Interviewer: A site on ribonuclease T2 from Sphingomonadaceae mixes aromatic rings, histidines and charges of both signs. How does a nanobody cover the greasy parts while satisfying the polar ones?

The target is: MVPIDGYILALSWSPQHCARARNPDRFQCENNRFGFILHGLWPQGRNGSWPQYCRPAAPLSAAVLRSNLCATPSANLMQHEWAKHGTCMARKPEAYFDQARAAYGRLRFPDTLALARRDGLTVGSLTAAMVSANGRALSARSIKIRTTRDGWLEEVQICLDRRQRFAVCGADDRPAPSPTRAIRIRL

The starting nanobody is: QVQLVESGGGLVQAGGSLRLSCTASGYFIFLFILAWYRQAPGKERELVAAISSDGSTKYADSVKGRFTISRDNTKNTVSLQMDSLKPEDTAVYYCNAIDREFGGEGTATFWGQGTQVTVSS

Here is the predicted structure of the unmutated complex.
């Protein structure tokens, strides 16, 4: 196992994904209406390194897929996240997805419909809404907001320490948008 | 760790055909861009053909109409059908996989060890 210094919990905004996907998953995008879904839990090594594809991955069992479909409503996404990230932090898919779902389940999300309808929503005000929904355990310094170039919300990422508690985000290759930058949430 | 293993190379006369195959360890490459590159002695490695996760293909001009790239995601393989072979197609052919989908930090790139194709006059 590669030494792990922390994690990113990645939460995809499903309506935005579905609007932009070339071949959208029918369960995620046509048969159901999801909000923030569990994209994945991403281990980070020393000095901001990203251990990846650490062991060969077998196909996920039907049981694993069924147990996780409500959090991650795409079998392809689950298989990818296990292969790329899970094999670097867990011996079996069940243990990986249990950890990812546990981290996901600890979050509370703000009223996203209300936020989507606000005039003048910014990266900073979305961040503050996330903080408020989770009490003082989550700080703004633990949150990264990812948007399209034209300002649509794509993803919220939460930085976690080795014990998977909220932590200050480290350095990032991709600069975060300014807190004053306008943002829109697709419904 | 990802391993890509090529097969199907060999000696063939000009005008003949070969089918290269590349199999990945682990059940995951269905979301990758898969490609074949080749390198002749004394030359730089060049792209021959690529196939995206959605099935879209791209070919080098020198092989268009003669080579066909395909993928079989259930077998975790990518193949290159090479028809109407010419002596200038002689090279080591390499399988390549690039992870571009689903985000995450860092793009991963994997290479096979290569398989020799020799086309005699």
């Amino acid at each position: 196992m590669v030494p792990i210094d922390g994690y990113i919990l990645a939460l995809s905004w499903s309506p935005q994904h579905c609007a932009r996907a070339r071949n959208p998953d029918r369960f995620q995008c046509e048969n159901n209406r999801f909000g923030f879904i569990l994209h994945g839990l991403w281990p980070q090594g020393r000095n901001g390194s990203w251990p990846q594809y650490c062991r060969p991955a077998a196909p996920l069992s039907a049981a694993v897929l069924r147990s996780n479909l409500c959090a991650t409503p795409s079998a392809n996404l689950m298989q990818h996240e296990w292969a790329k990230h899970g094999t670097c932090m867990a011996r079996k898919p069940e243990a990986y997805f249990d950890q990812a779902r546990a981290a996901y389940g600890r979050l509370r999300f703000p009223d996203t419909l209300a936020l989507a309808r606000r005039d003048g929503l910014t990266v900073g005000s979305l961040t503050a809404a996330m903080v408020s929904a989770n009490g003082r355990a989550l700080s703004a310094r633990s949150i990264k907001i990812r948007t399209t170039r034209d300002g649509w919300l794509e993803e919220v990422q939460i930085c976690l320490d080795r014990r998977q508690r909220f932590a200050v985000c480290g350095a990032d290759d991709r600069p975060a948008p300014s807190p004053t930058r306008a943002i829109r949430i697709r419904l | 760790q990802v391993q890509l293993v090529e097969s199907g190379g060999g000696l063939v006369q000009a005008g003949g055909s070969l089918r290269l195959s590349c199999t990945a360890s682990g059940y995951f490459i269905f979301l990758f861009i898969l490609a074949w590159y080749r390198q002749a002695p004394g030359k730089e490695r060049e792209l021959v053909a690529a196939i995206s996760s959605d099935g879209s293909t791209k070919y080098a001009d020198s092989v268009k109409g003669r080579f066909t790239i395909s993928r079989d995601n259930t077998k975790n393989t990518v193949s290159l059908q090479m028809d109407s072979l010419k002596p200038e197609d002689t090279a080591v052919y390499y399988c390549n996989a690039i992870d571009r989908e689903f985000g995450g930090e860092g793009t991963a790139t994997f290479w096979g060890q290569g398989t020799q194709v020799t086309v005699s006059s």

Designer: Each round compares a variant with the parent, the best design so far. All structures and outcomes are computed, not measured in an assay. Numbering is sequential along each chain, with no antibody scheme.

Interviewer: Binder Asp99, in CDR3, hydrogen-bonds to target Tyr53 and His80 and forms a salt bridge with Lys84. Is D99M a predicted improvement or a regression?

Designer: A large regression, so the parent stays. No reliable pose emerges. Methionine has no carboxylate, so the loss of that polar network is the likely cause.

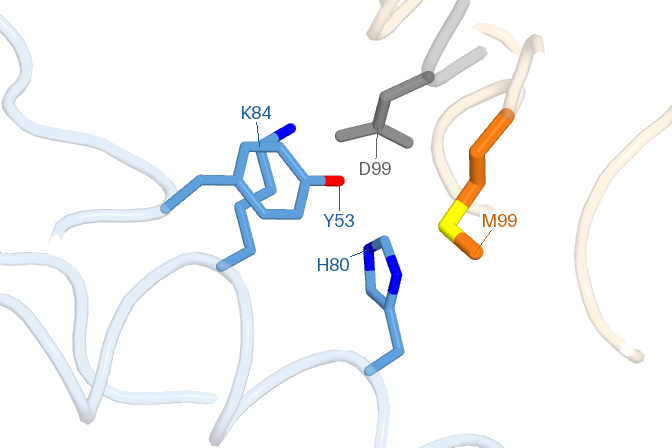
D99M is shown with the old side chain in gray, the new one in orange, and target Tyr53, His80 and Lys84 in blue. Each close-up shows one of several predicted models, with close polar atoms joined by dashes; some don't hold up in repeat predictions, and the text doesn't count them.

Interviewer: If D99T puts a hydroxyl among those same partners, would you expect a stronger or weaker binder?

Designer: Far weaker in the prediction, again without a reliable pose. Threonine can hydrogen-bond, but it is uncharged and probably cannot replace the pairing with target Lys84.

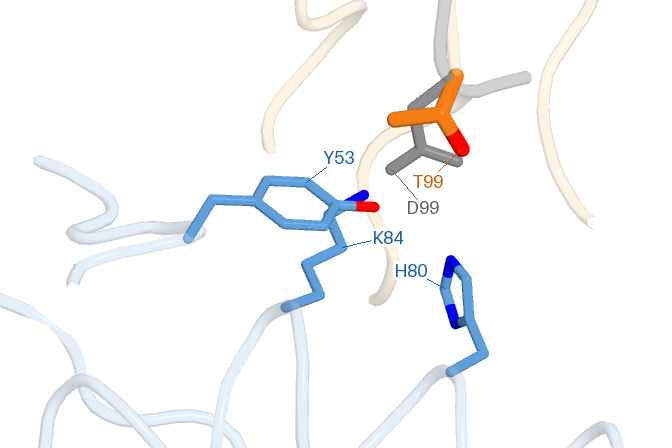
D99T is laid onto the parent's pose beside target Tyr53, His80 and Lys84.

Interviewer: Binder Asp54 grazes target Asn23, and binder Glu101 grazes target His80. Should D54Q with E101N count as a gain in binding?

Designer: No, the predicted effect is neutral, and the parent stays. Binder Asn101 rests against target His80, while binder Gln54 only brushes target Arg22 and Asn23. Neither original charge seems essential here.

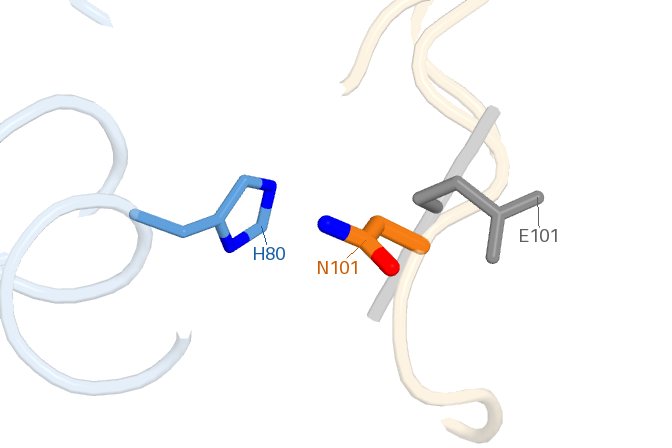
E101N is shown beside target His80.

Interviewer: Y27F changes a CDR1 residue that skims target Ala57, and D99Y replaces the aspartate linking target Tyr53, His80 and Lys84. Does this variant bind more tightly?

Designer: No, predicted binding is far weaker, and the pose is uncertain. The earlier rounds make D99Y the suspect, though this one cannot separate the mutations.

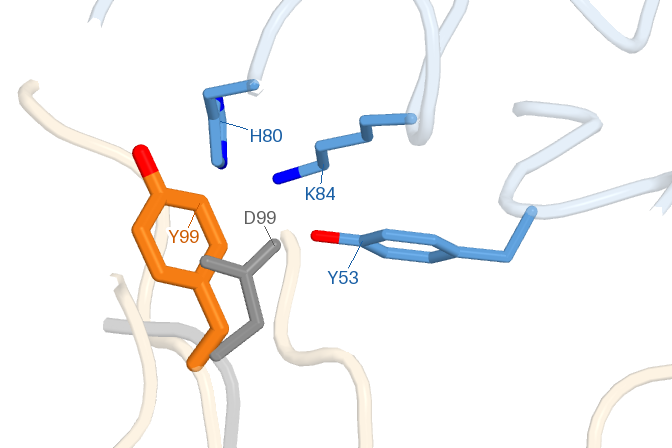
D99Y is laid onto the parent's pose near target Tyr53, His80 and Lys84.

Interviewer: Binder Phe30 lies against target Asn76 and Gln79, while binder Ser56 has no consistent partner. Is F30S with S56G an improvement or a regression?

Designer: Neither; it is predicted to perform on par and is not kept. Binder Ser30 just reaches target Asn76, and binder Gly56 grazes target Arg22. A new salt bridge from binder Glu101 to target Arg174 may help offset the lost packing.

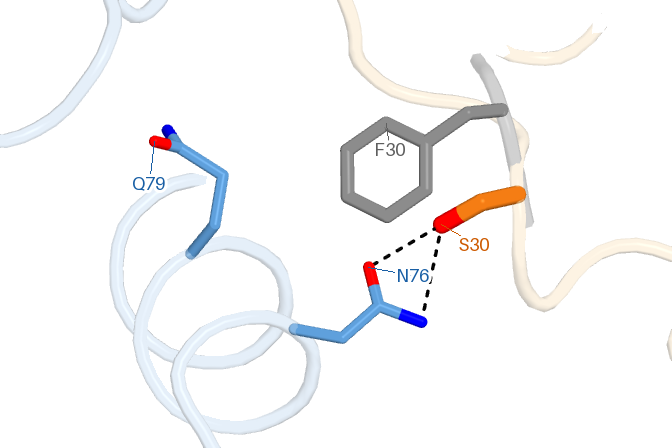
F30S is shown with target Asn76 and Gln79.

Interviewer: F32G removes a ring from against target Tyr53. F102S changes a residue that contacts target Asn76, Leu77 and His80 and bonds through its backbone to His39. Together, stronger or weaker?

Designer: Neither; predicted binding is comparable, so the parent stays. Binder Gly32 loses contact, and binder Ser102 skims target Glu154, Glu155 and Gln157. The pose shifts, and new contacts, including binder Ile29 on target Asn76, may compensate.

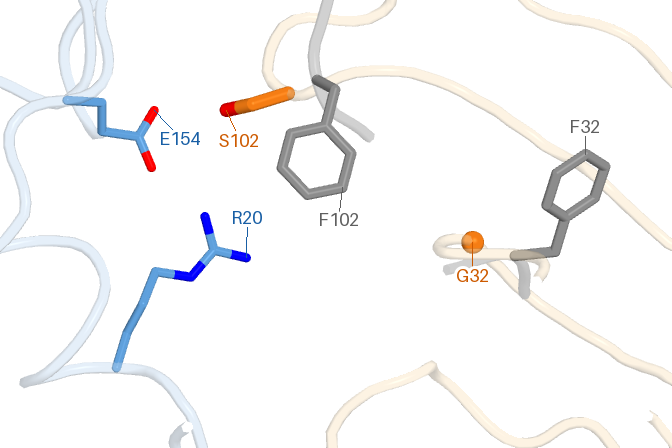
F102S and F32G are shown with target Arg20 and Glu154, the old binder laid onto the new pose.

Interviewer: Binder Gly103, in CDR3, only brushes target His39. Should G103Y be considered a gain-of-binding mutation?

Designer: Yes, it gains predicted binding and becomes the parent. The tyrosine hydrogen-bonds to target His17 and Gln28 and lies against His17, His39 and Leu77. It probably fills space that glycine leaves empty, with a ring and hydroxyl suited to this partly polar patch.

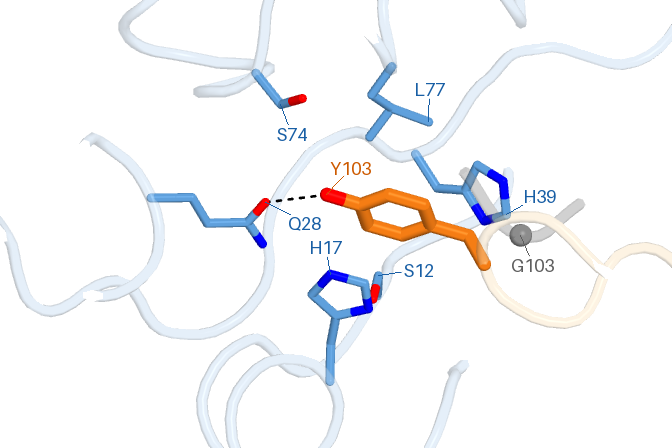
G103Y is shown with target residues including His17, Gln28, His39 and Leu77, the old binder laid onto the new pose.

Interviewer: Binder Tyr27 now shares a backbone hydrogen bond with target Ala57 and rests on Ala58 and Pro59. Binder Gly106 grazes target Lys84. Does Y27F with G106R bind more tightly?

Designer: Yes, by prediction, and both mutations are carried forward. The pose shifts, bringing binder Phe27 against target Tyr53. Binder Arg106 lies on target Trp50, forms a salt bridge with Asp173 and hydrogen-bonds to the Gly48 backbone, while its own backbone bonds to target Gln52 and Lys84. Arginine plausibly suits a ring beside an acid, but this round cannot assign credit.

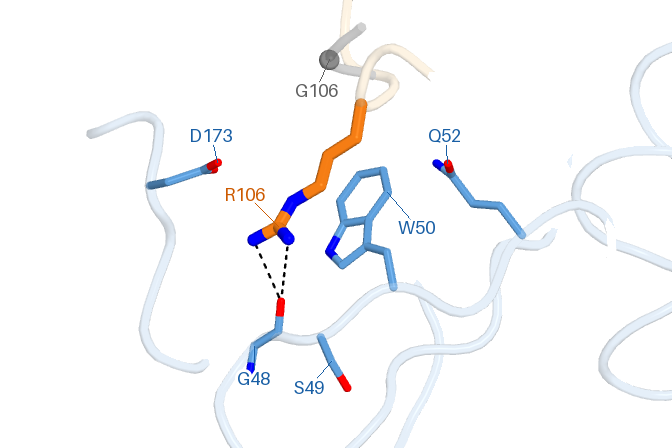
G106R is shown with target Gly48, Ser49, Trp50, Gln52 and Asp173, the old binder laid onto the new pose.

Interviewer: In this parent, binder Asp99 hydrogen-bonds to target Tyr53, touches His80 and pairs with Lys84. Is D99S an improvement or a regression?

Designer: A large predicted regression. Serine holds no steady contact, and the pose moves. Like the other replacements here, it lacks the negative charge, which suggests the salt bridge is central.

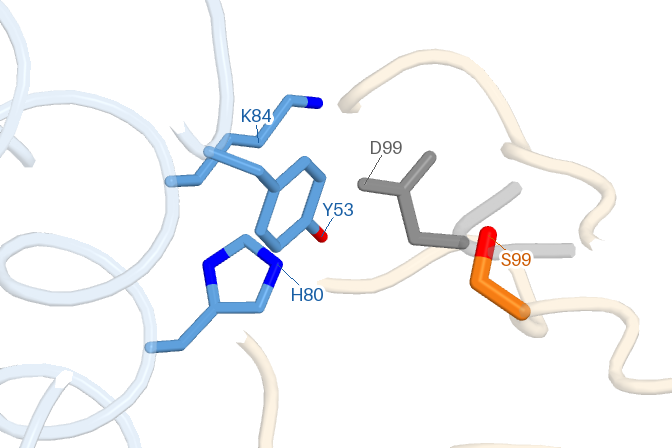
D99S is shown with target Tyr53, His80 and Lys84.

Interviewer: Binder Phe28, in CDR1, covers target Ala57, Ala58, Pro59 and Gln79. Would F28S make a stronger or weaker binder?

Designer: Much weaker, as computed. Serine loses those contacts, and the backbone bond from binder Gly26 to target Ala57 also goes. This mostly nonpolar patch probably needs a large hydrophobic partner.

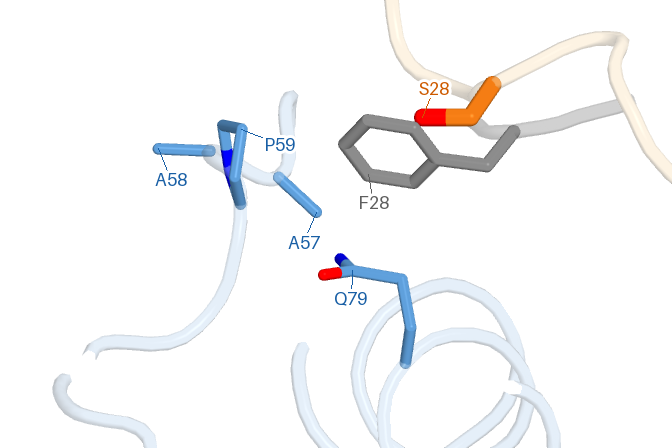
F28S is shown with target Ala57, Ala58, Pro59 and Gln79.

Interviewer: Binder Leu31 sits against target His80, and binder Ser53 just reaches target Asn23. Is L31R with S53R a gain in binding?

Designer: No, it loses predicted binding. Binder Arg31 meets target Leu77 and His80, binder Arg53 finds no steady partner, and binder Phe102 loses its packing on target His39 and Leu77. Unpaired positive charge may be costly, but neither mutation is tested alone.

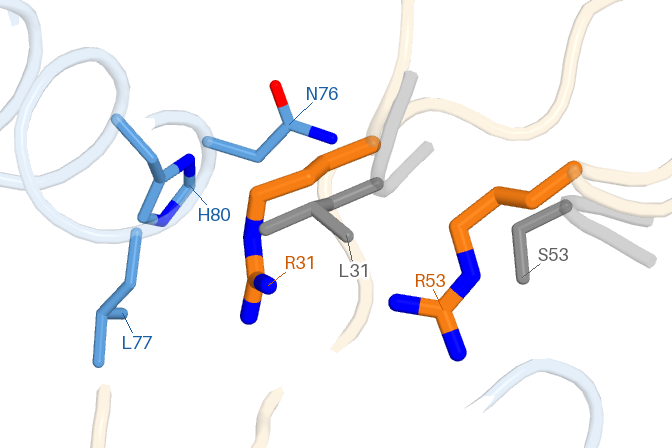
L31R and S53R are shown with target Asn76, Leu77 and His80.

Interviewer: Binder Arg106 engages target Gly48, Trp50, Gln52, Lys84 and Asp173. Does R106F bind more tightly than the parent?

Designer: No, modelled binding is weaker. Phenylalanine leans on target Trp42 and Trp50 but gives up the hydrogen bonds and salt bridge. Aromatic packing apparently cannot make up for them.

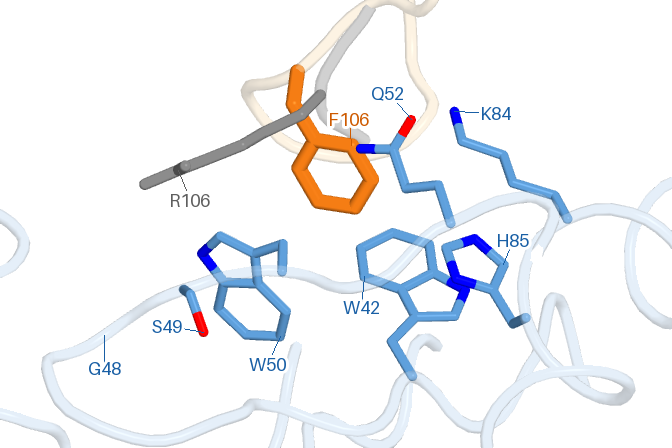
R106F is shown among target residues including Trp42, Gly48, Trp50, Gln52 and Lys84.

Interviewer: R106G returns that same arginine to glycine while keeping binder Phe27. Improvement or regression?

Designer: A predicted regression, so arginine stays. Glycine makes only glancing contact with target Trp50, Gln52 and Lys84. This round isolates the arginine's contribution, which probably comes from combining packing with polar bonds.

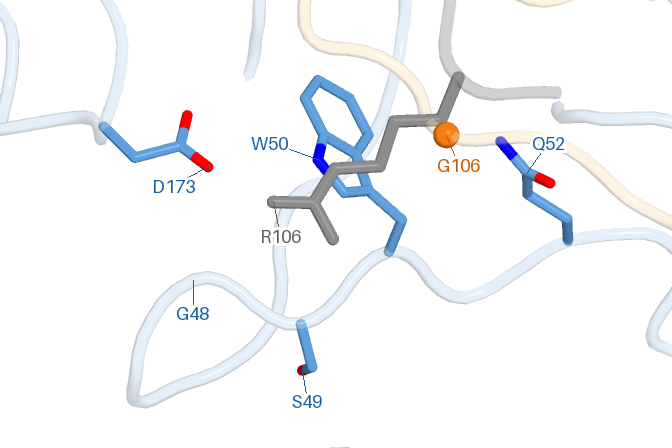
R106G is shown with target Gly48, Ser49, Trp50, Gln52 and Asp173.

Interviewer: Binder Gly26 bonds backbone to backbone with target Ala57, and binder Phe110, in CDR3, rests on target Tyr53. With G26E and F110L, stronger or weaker?

Designer: Far weaker in the prediction. The glutamate touches target Pro56 but loses the backbone bond, and the leucine makes no lasting contact. Either loss, or both, could be responsible.

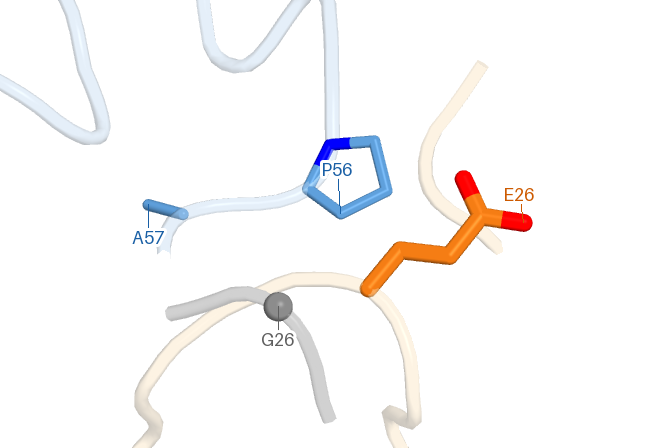
G26E is shown beside target Pro56 and Ala57.

Interviewer: Binder Leu31, in CDR1, still contacts target His80. Should L31F count as a gain in binding?

Designer: Yes, a predicted gain, and it becomes the parent. Phenylalanine keeps target His80 and adds Asn76 and Leu77. A broad, uncharged ring probably covers this helical surface more fully.

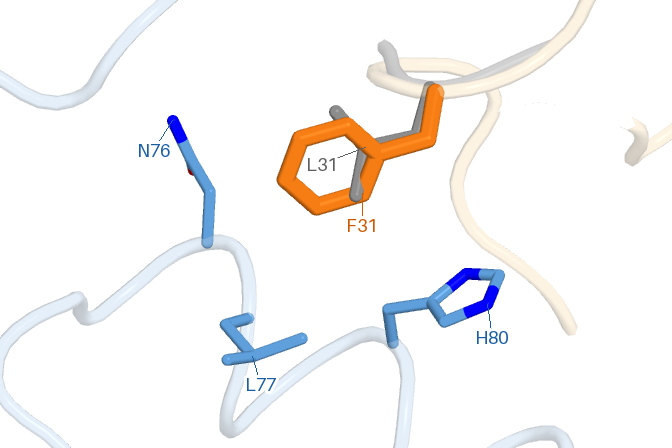
L31F is shown with target Asn76, Leu77 and His80.

Interviewer: Binder Phe32 lies against target Tyr53. Does F32W bind more tightly?

Designer: No, predicted binding is weaker. Tryptophan keeps that packing and adds a hydrogen bond to target Tyr53, so its own contacts don't explain the result. Binder Val2 loses target Arg55 and Pro56, hinting that the extra bulk disturbs the fit.

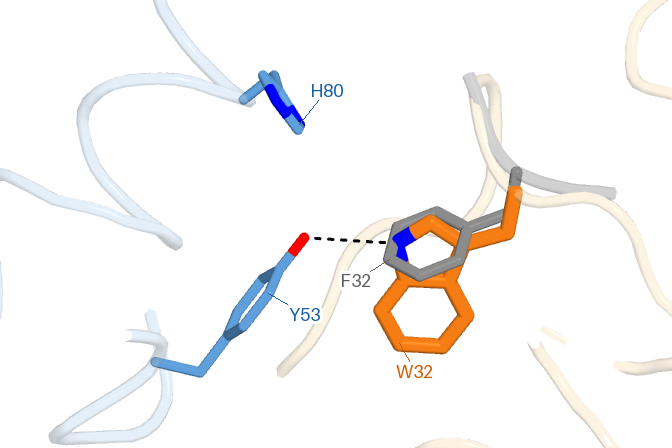
F32W is shown with target Tyr53 and His80.

Interviewer: Binder Phe110 also rests on target Tyr53. Is F110V an improvement or a regression?

Designer: A large predicted regression. Valine, like leucine earlier, holds no steady contact. With no second mutation involved, this suggests the position needs the ring's reach and flat face.

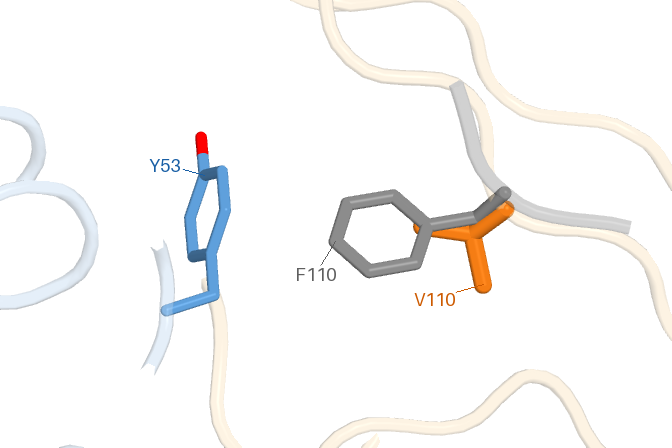
F110V is shown beside target Tyr53.

Interviewer: The backbone of binder Gly104, in CDR3, hydrogen-bonds to target Gln157. Would G104N be stronger or weaker?

Designer: Neither; predicted binding is comparable, and the parent stays. Asparagine keeps that bond, touches target Arg146 and hydrogen-bonds to Glu154. Those additions may only repay the cost of displacing water from polar groups.

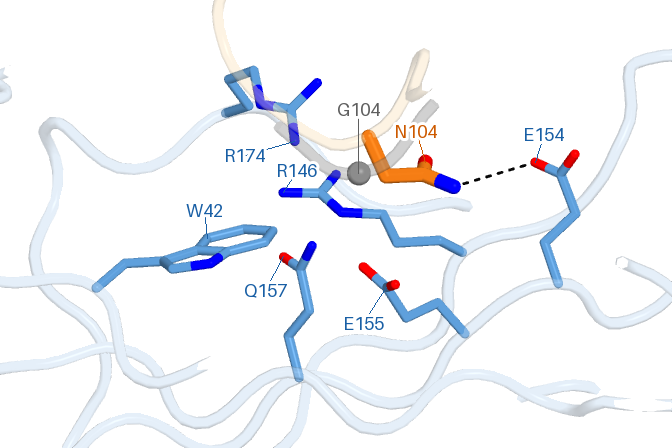
G104N is shown among target residues including Arg146, Glu154 and Gln157.

Interviewer: Which design is best overall?

Designer: The one carrying Y27F, L31F, G103Y and G106R. It is predicted to bind far better than the start, with a confidently modelled interface.

Its sequence is: QVQLVESGGGLVQAGGSLRLSCTASGFFIFFFILAWYRQAPGKERELVAAISSDGSTKYADSVKGRFTISRDNTKNTVSLQMDSLKPEDTAVYYCNAIDREFYGERTATFWGQGTQVTVSS

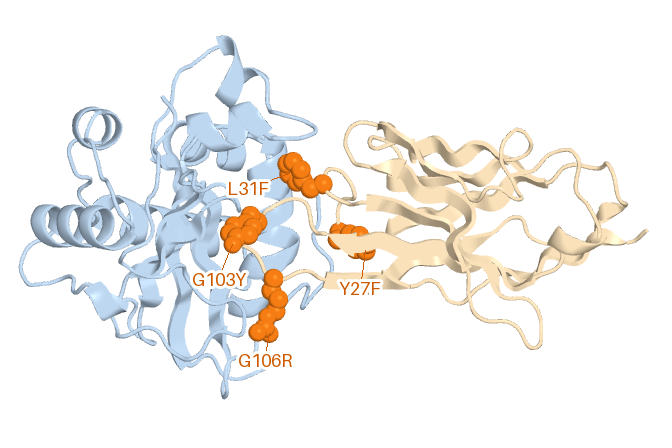
The whole final complex is shown with the target in pale blue, the binder in pale orange, and side chains that differ from the start as orange spheres.

Interviewer: So what does this target want from a binder?

Designer: The predictions favor two charged anchors: binder Asp99 against target Lys84, and binder Arg106 beside target Trp50 and Asp173. Around them they favor aromatic rings, with binder Phe110 on target Tyr53, binder Phe28 on the target's Ala57 to Pro59 loop, and binder Phe31 on target Asn76, Leu77 and His80. They also prefer tyrosine to glycine at binder position 103, though its partners vary, and in the final model it rests on target Glu154.

Binder positions 30, 102 and 104 tolerate the changes tried, and position 27 is never tested alone. The predictions argue against removing the charge at 99 or 106, shrinking the rings at 28 or 110, enlarging 32 to tryptophan, or placing arginines at 31 and 53 together.